The target is a DUF3168 domain-containing protein from Hyphomicrobiales.

Target sequence: MAPDRALQRALLARFLAEPALLALVPAANIIDGDGAPQRFPSILFGEGQAVREPQSLCGRERRLYATLHVWTKSAPLARDIADGIVAAVEGATLPLEGGHRAVTAIVSSSRLLRDPDGETSHGVVTVESLVEVAR

Starting minibinder: SPPRMEVELKGKDGGKLIIKNADKKLFEKMKKNNPDVKIKMLDKNTIEMEIPKDIAKIYADIIHQPDLGMSVKRVD

A model of the two together, with the target as the first chain:
């Protein structure tokens, strides 16, 4: 399994193990999704990116970025969900499939945007993880 | 003790998410935010939530990862 996919699946599993998030977002609305949101509130997994860590002694480490899209009809709810994502990511170890190991995992950026209509709020949350890739 | 999830996987039509160390306040919030999901209290500290097949499959894929702060159990 590719390490970026392993990270995404580990994040999904972590969020589904976090009752505080399930009190804010329907479990069915925490999904891997392309394009525009169809359900509110939701957390959509966007594109991922993997960059070779140039200071890795063995070249086995990758710095992975996972983008999460929070969609709500309430700006306070978007903030609460983003805060829940931070707690879930930074509060526990992320076991990875495929023999990969997450050395670190943090939320490296979090932006809250409001659509011009003032009704839809969009959170863009980036998870950054240094991953030791399995052989 | 903080709330803790256990997953029961049954057949191929779905499963149940069991949340231990819960309370009524958590239940009311989950039910309010999940109106189309069958959620009930099994006792004063235990919540049961039905989960869709696609969600149950994700839990099945991680069934042997105990560090996630939850347990997964297959029935049937």
């Amino acid at each position: 399994m590719a390490p970026d996919r392993a990270l995404q699946r580990a994040l999904l599993a972590r969020f589904l193990a976090e009752p505080a998030l399930l009190a804010l977002v329907p479990a069915a609305n925490i999904i891997d999704g392309d394009g525009a949101p169809q359900r509110f509130p939701s957390i959509l997994f966007g594109e991922g990116q993997a960059v070779r860590e140039p200071q890795s002694l063995c070249g086995r480490e990758r710095r992975l970025y996972a983008t999460l899209h929070v969609w709500t009809k309430s700006a306070p709810l978007a903030r609460d969900i983003a805060d829940g994502i931070v707690a879930a990511v930074e509060g526990a170890t992320l076991p990875l499939e495929g023999g990969h190991r997450a050395v670190t995992a943090i939320v490296s950026s979090s932006r809250l945007l409001r659509d011009p209509d003032g009704e839809t709020s969009h959170g863009v949350v980036t998870v950054e993880s240094l991953v030791e890739v399995a052989r | 003790s903080p709330p803790r999830m256990e997953v029961e996987l049954k057949g191929k039509d779905g499963g149940k998410l069991i949340i231990k160390n819960a309370d009524k306040k958590l239940f009311e919030k989950m039910k309010k935010n999940n109106p189309d999901v069958k959620i009930k209290m099994l006792d004063k500290n235990t919540i049961e939530m039905e989960i869709p097949k696609d969600i149950a499959k994700i839990y099945a894929d991680i069934i042997h990862q105990p560090d996630l702060g939850m347990s997964v159990k297959r029935v049937d």

All structures and outcomes here come from computer prediction, and none was measured in an assay.

## Mutant 1

Q: The binder's M30, in helix 1, rests against the target's L22 and A23. What does M30Q do?

A: Predicted affinity holds steady, so the starting design remains the parent sequence. Glutamine keeps target A23 and trades L22 for a hydrogen bond to the P19 backbone, perhaps an even exchange.

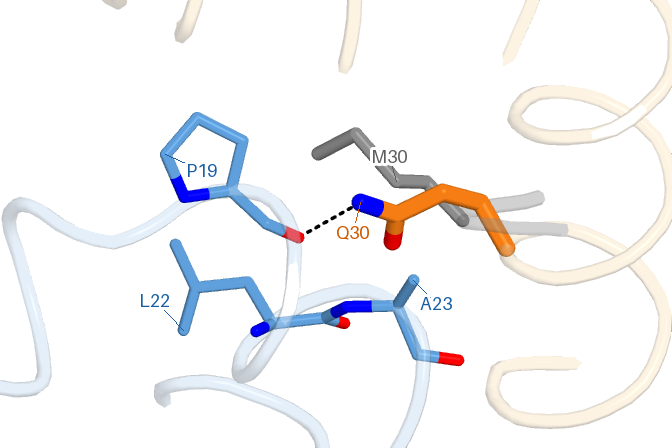
M30Q beside target P19, L22 and A23, with the old side chain gray, the new one orange and target residues blue. Here and below, any dashes link polar atoms that lie close in one sampled model; a bond that most other predictions lack is treated as absent in the text.

## Mutant 2

Q: Binder L26 touches target P19, N34 meets target P26, and N34 and Y59 hydrogen-bond to the target backbone at L22 and L16, respectively. How does L26F/N34F/Y59A fare?

A: The calculation has no clear preference, and the swaps are dropped. F26 adds target A23 and F34 spreads over target A23 through P26 and P41, which may offset losing both hydrogen bonds.

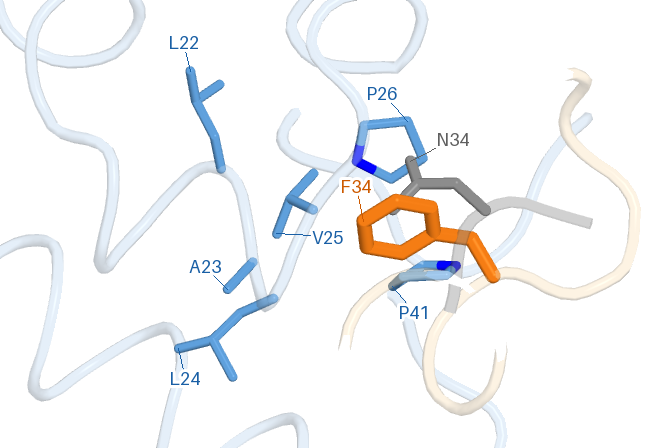
N34F near target L22 through P26 and P41, with the parent laid onto the new pose.

## Mutant 3

Q: In binder helix 1, L26 meets target P19, K29 grazes target A23, and N33 hydrogen-bonds to that alanine's backbone. What about L26F/K29W/N33F?

A: Predicted affinity decreases, and the parent sequence stays. The mutant cannot be placed reliably on the target, so contacts offer no explanation.

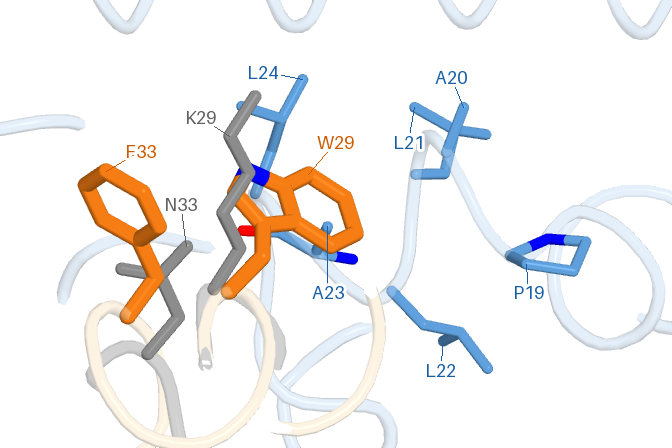
N33F and K29W laid onto the parent's pose, near target P19 through L24.

## Mutant 4

Q: Besides making its hydrogen bond, binder N33 lies against target A23 and L24. What does N33W do alone?

A: It underperforms in silico and is set aside. No dependable binding arrangement emerges, so a poor fit for tryptophan's double ring is only a guess.

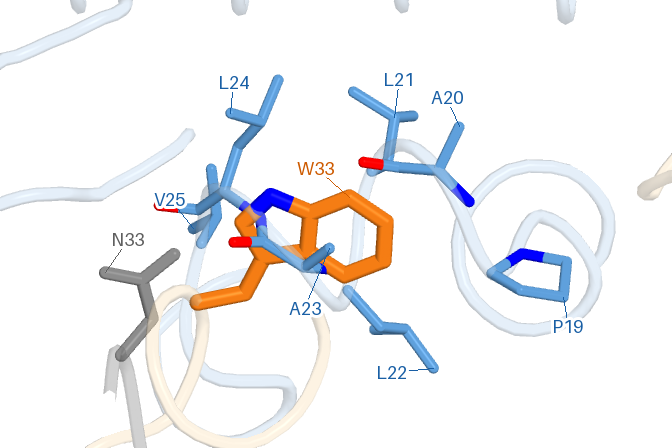
N33W laid onto the parent's pose, near target P19 through V25.

## Mutant 5

Q: In binder helix 2, I58 contacts target L12 and I62 contacts target A13. What follows from I58L/I62F?

A: The pair brings a large predicted gain and enters the parent sequence. F62 covers target L12, A13 and L16, while L58 only brushes target L16 and A27. A broad ring plausibly suits this nonpolar helix face, though neither swap is tested alone.

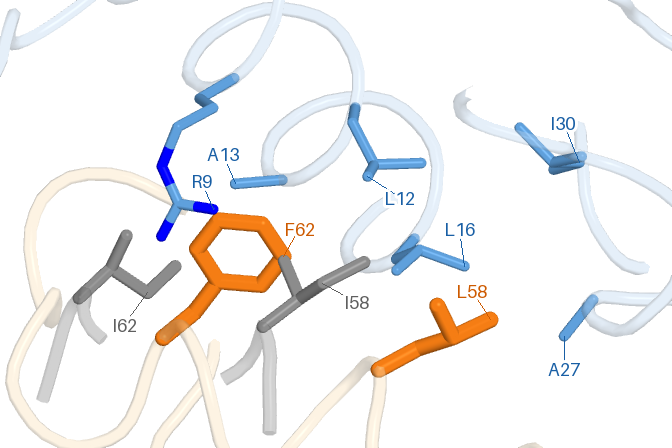
I62F and I58L among target R9, L12, A13, L16, A27 and I30.

## Mutant 6

Q: Binder Y59 leans on target L16 and hydrogen-bonds to its backbone. What happens when Y59F removes the hydroxyl?

A: Little changes in predicted affinity, and tyrosine stays. The binder shifts, with F59 against target A13 and L16 and binder N34 bonding to the target's A27 backbone, possibly making up for the lost bond.

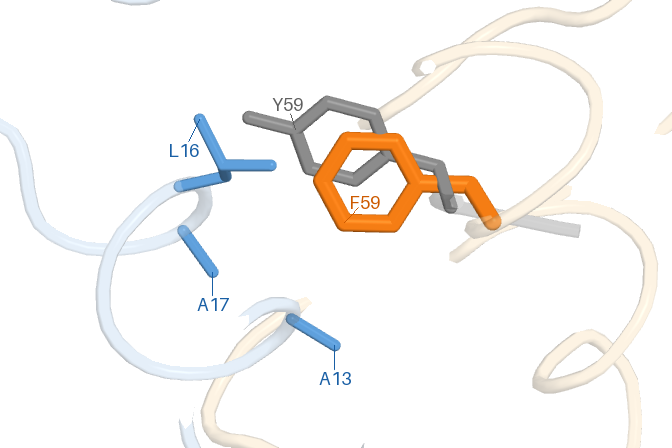
Y59F near target A13, L16 and A17, with the parent laid onto the new pose.

## Mutant 7

Q: Binder D61 forms a salt bridge with target R9, F62 covers the nonpolar patch, and I63 has no lasting target contact. How does D61E/F62M/I63E compare?

A: It ties with the parent sequence in silico and is not kept. Neither glutamate holds a target contact, but M62 still meets target A13 and L16, suggesting that the salt bridge is dispensable.

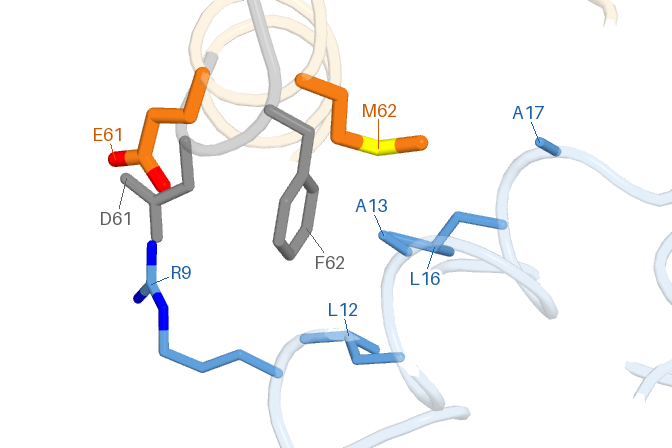
F62M and D61E beside target R9, L12, A13, L16 and A17.

## Mutant 8

Q: I55, in binder helix 2, touches A28 in a target loop. What does I55V do?

A: Predicted affinity increases, and V55 is carried forward. Valine still touches target A28, while binder M30 loses target L22. A smaller side chain may sit more comfortably here, but the contacts show no clear cause.

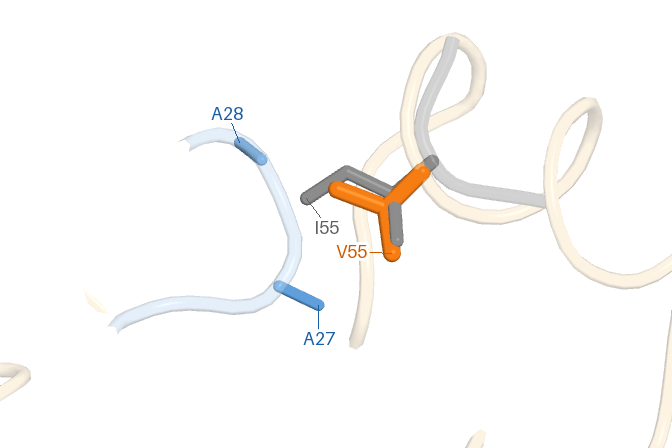
I55V next to target A27 and A28.

## Mutant 9

Q: Binder N33 touches target A23 and bonds to its backbone. What comes of N33H?

A: The computed effect is neutral, so N33 remains. Histidine gives up the hydrogen bond but reaches target A23, L24 and L77, and the wider contact may compensate.

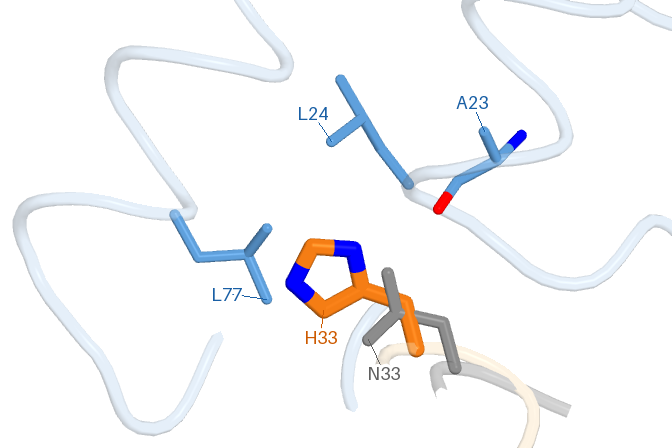
N33H with target A23, L24 and L77.

## Mutant 10

Q: Binder V55 meets target A28, while P66, in a binder loop, has no consistent partner. What is the effect of V55F/P66L?

A: The pair is predicted to destabilize the complex greatly and is discarded. F55 contacts target L16, A27 and A28, and L66 reaches target P95 and L96. However, the binder shifts, and its M5, L26 and F62 lose target L22, P19 and L12, respectively. Added bulk at either site may disturb the existing fit.

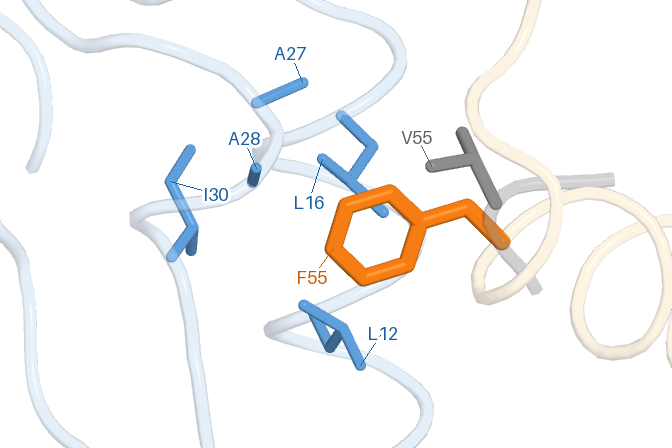
V55F near target L16, A27 and A28, with the parent laid onto the new pose.

## Mutant 11

Q: What if N33Y replaces the binder asparagine that bonds to target A23?

A: Predicted affinity is about the same, and the parent sequence stands. Like histidine, tyrosine trades the bond for contact across target A23, L24 and L77, so a ring as such seems acceptable here.

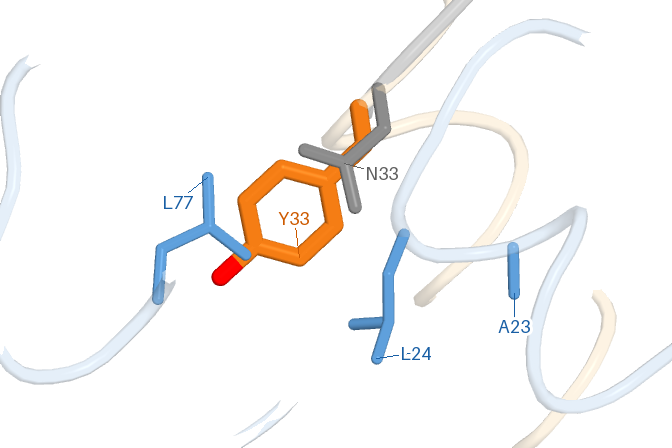
N33Y with target A23, L24 and L77.

## Mutant 12

Q: Binder M5, in strand 1, touches target A17, P19 and L22, while binder L26 and V55 meet target P19 and A28, respectively. How does M5L/L26S/V55H fare?

A: It is strongly disfavored by the calculation and dropped. Its placement is too uncertain to read contacts from. Serine and histidine may be too polar for these nonpolar partners, but no single swap can be blamed.

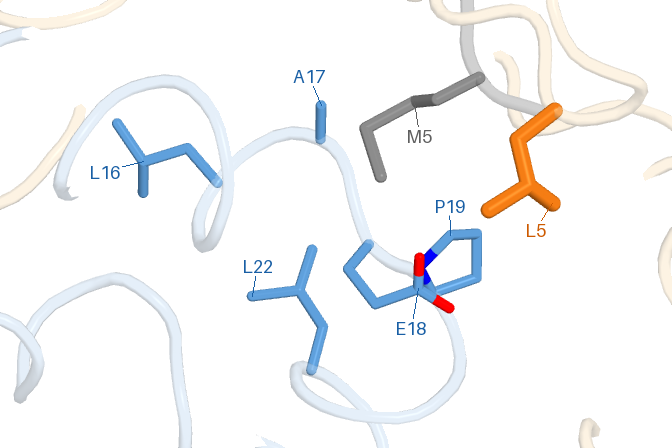
M5L laid onto the parent's pose, near target L16 through P19 and L22.

## Mutant 13

Q: Binder K29 skims target A23 and L24, and binder N33 and Y59 bond to the target backbone at A23 and L16. What does K29M/N33V/Y59V do?

A: The result is a predicted loss, leaving the parent sequence in place. M29 meets target A23, V33 spans target A23 through P26, and V59 keeps target L16. The binder shifts, and both hydrogen bonds and the salt bridge to target R9 disappear. Each loss is tolerated in other mutants, so their combination may be the problem.

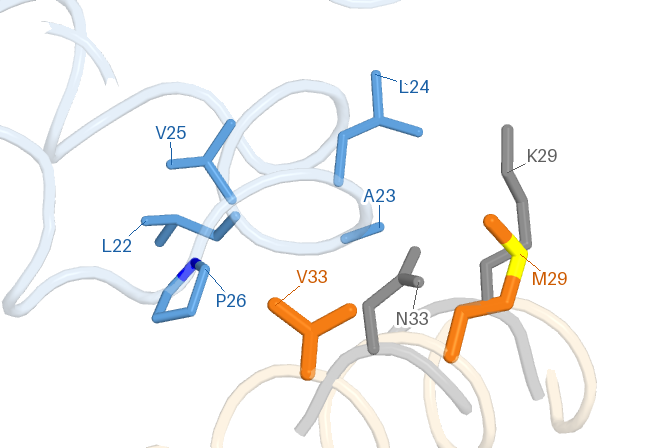
N33V and K29M along target L22 through P26.

## Mutant 14

Q: L68, in a binder loop, lies against target A13. What happens with L68A?

A: The calculation registers no real difference, and the swap is not adopted. Alanine only grazes target A13 and A17, implying that leucine's bulk contributes little.

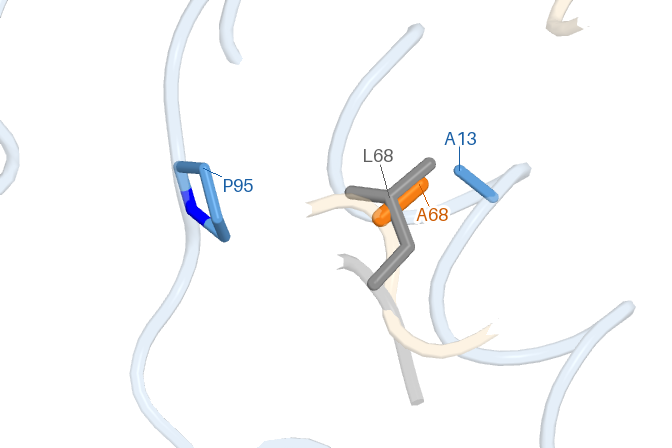
L68A near target A13 and P95.

## Mutant 15

Q: Binder D61 pairs with target R9. What does D61E do alone?

A: Predicted affinity stays level, and D61 is retained. Glutamate makes the same salt bridge, presumably because the flexible arginine accommodates either length.

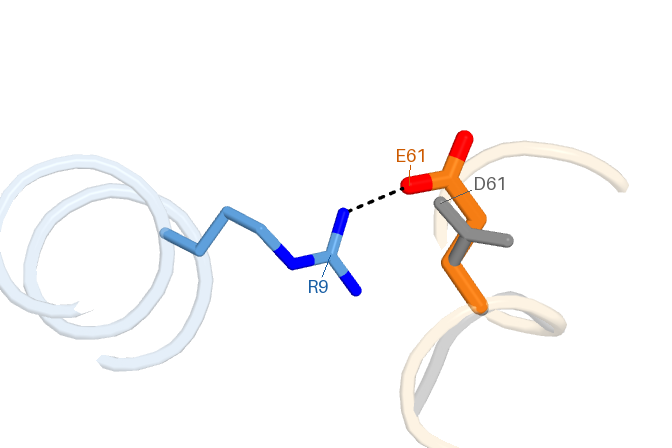
D61E opposite target R9.

## Mutant 16

Q: Binder F62 now touches target R9, L12, A13 and L16, and binder L68 touches target A13. How does F62S/L68Y compare?

A: It matches the parent sequence in silico without replacing it. S62 scarcely reaches target A13 and the salt bridge is lost, while Y68 covers target A13, R14, A17 and P95. One ring's new contacts may balance the other's removal.

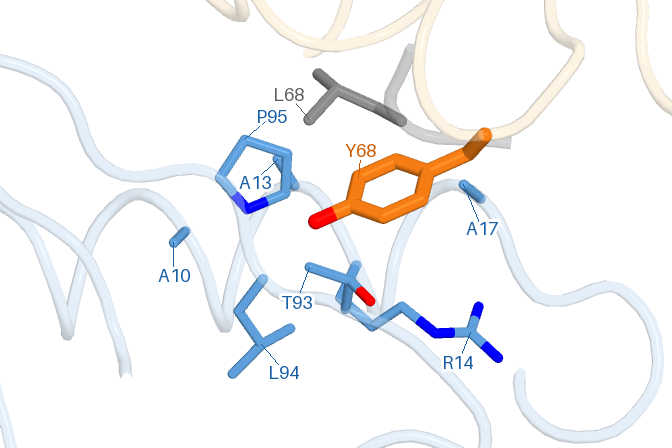
L68Y among target A13, R14, A17 and P95.

## Mutant 17

Q: With binder L68 still against target A13, what does L68V do?

A: It is predicted to stabilize the complex and joins the parent sequence. V68 touches target A13 and R14, and its backbone hydrogen-bonds to R14. Binder Q65 and P66 gain target A13 and P95, respectively, suggesting that valine seats the loop better than leucine or alanine does.

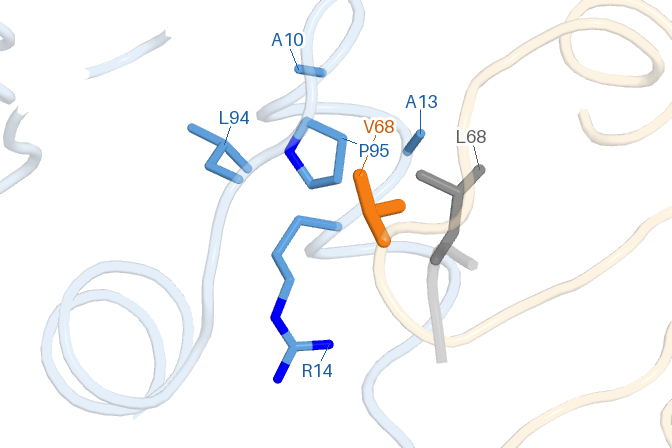
L68V among target A10, A13, R14, L94 and P95.

## Mutant 18

Q: Binder L26 touches target P19, D54 has no regular target contact, and L58 meets target L16 and A27. What follows from L26V/D54T/L58M?

A: The mutant outperforms the parent sequence in silico, and all three swaps are kept. V26 retains target P19, T54 stays free of the target, and M58 adds target A28. Methionine's reach may help, but its share cannot be separated from the others.

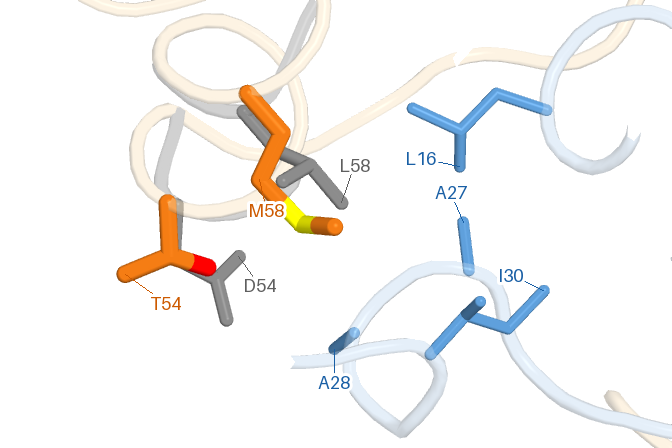
L58M and D54T near target L16, A27, A28 and I30.

## The resulting design

The overall best carries L26V/D54T/I55V/I58M/I62F/L68V, with a large predicted gain over the start and a confidently modelled interface.

Final sequence: SPPRMEVELKGKDGGKLIIKNADKKVFEKMKKNNPDVKIKMLDKNTIEMEIPKTVAKMYADFIHQPDVGMSVKRVD

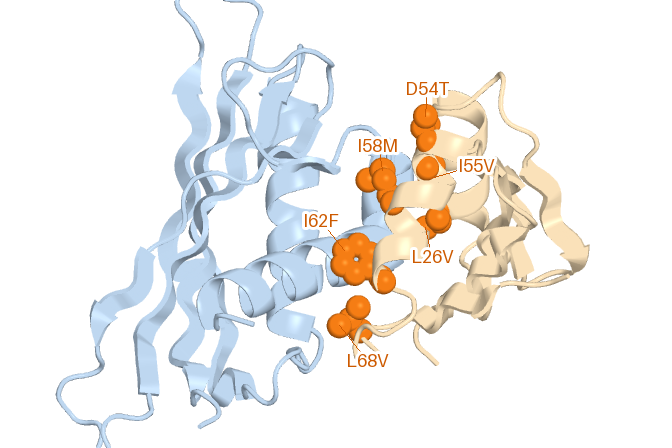
The whole final complex, with the target pale blue, the binder pale orange and side chains that differ from the start as orange spheres.

## What this target wants

The predictions favor nonpolar coverage of the target's L12, A13, L16 and A17. Binder F62, Y59, M70 and M5 supply it, with M58 extending toward target A27 and A28. Smaller residues at binder position 62 are tolerated alongside other swaps. Valine at binder positions 55 and 68 has the clearest support, each giving a predicted gain alone.

Target P19, L22 and A23 form another nonpolar patch, met by binder V26 and M30. Binder N33 and Y59 add hydrogen bonds to the target backbone, and an acidic residue at binder position 61 pairs with target R9, though none appears essential by itself.

The calculations disfavor tryptophan at binder position 33. Less certainly, because the swaps come in groups, they argue against several aromatics added together on helix 1, added bulk at 55 and 66, polar residues at 26 and 55, and losing both hydrogen bonds along with the salt bridge.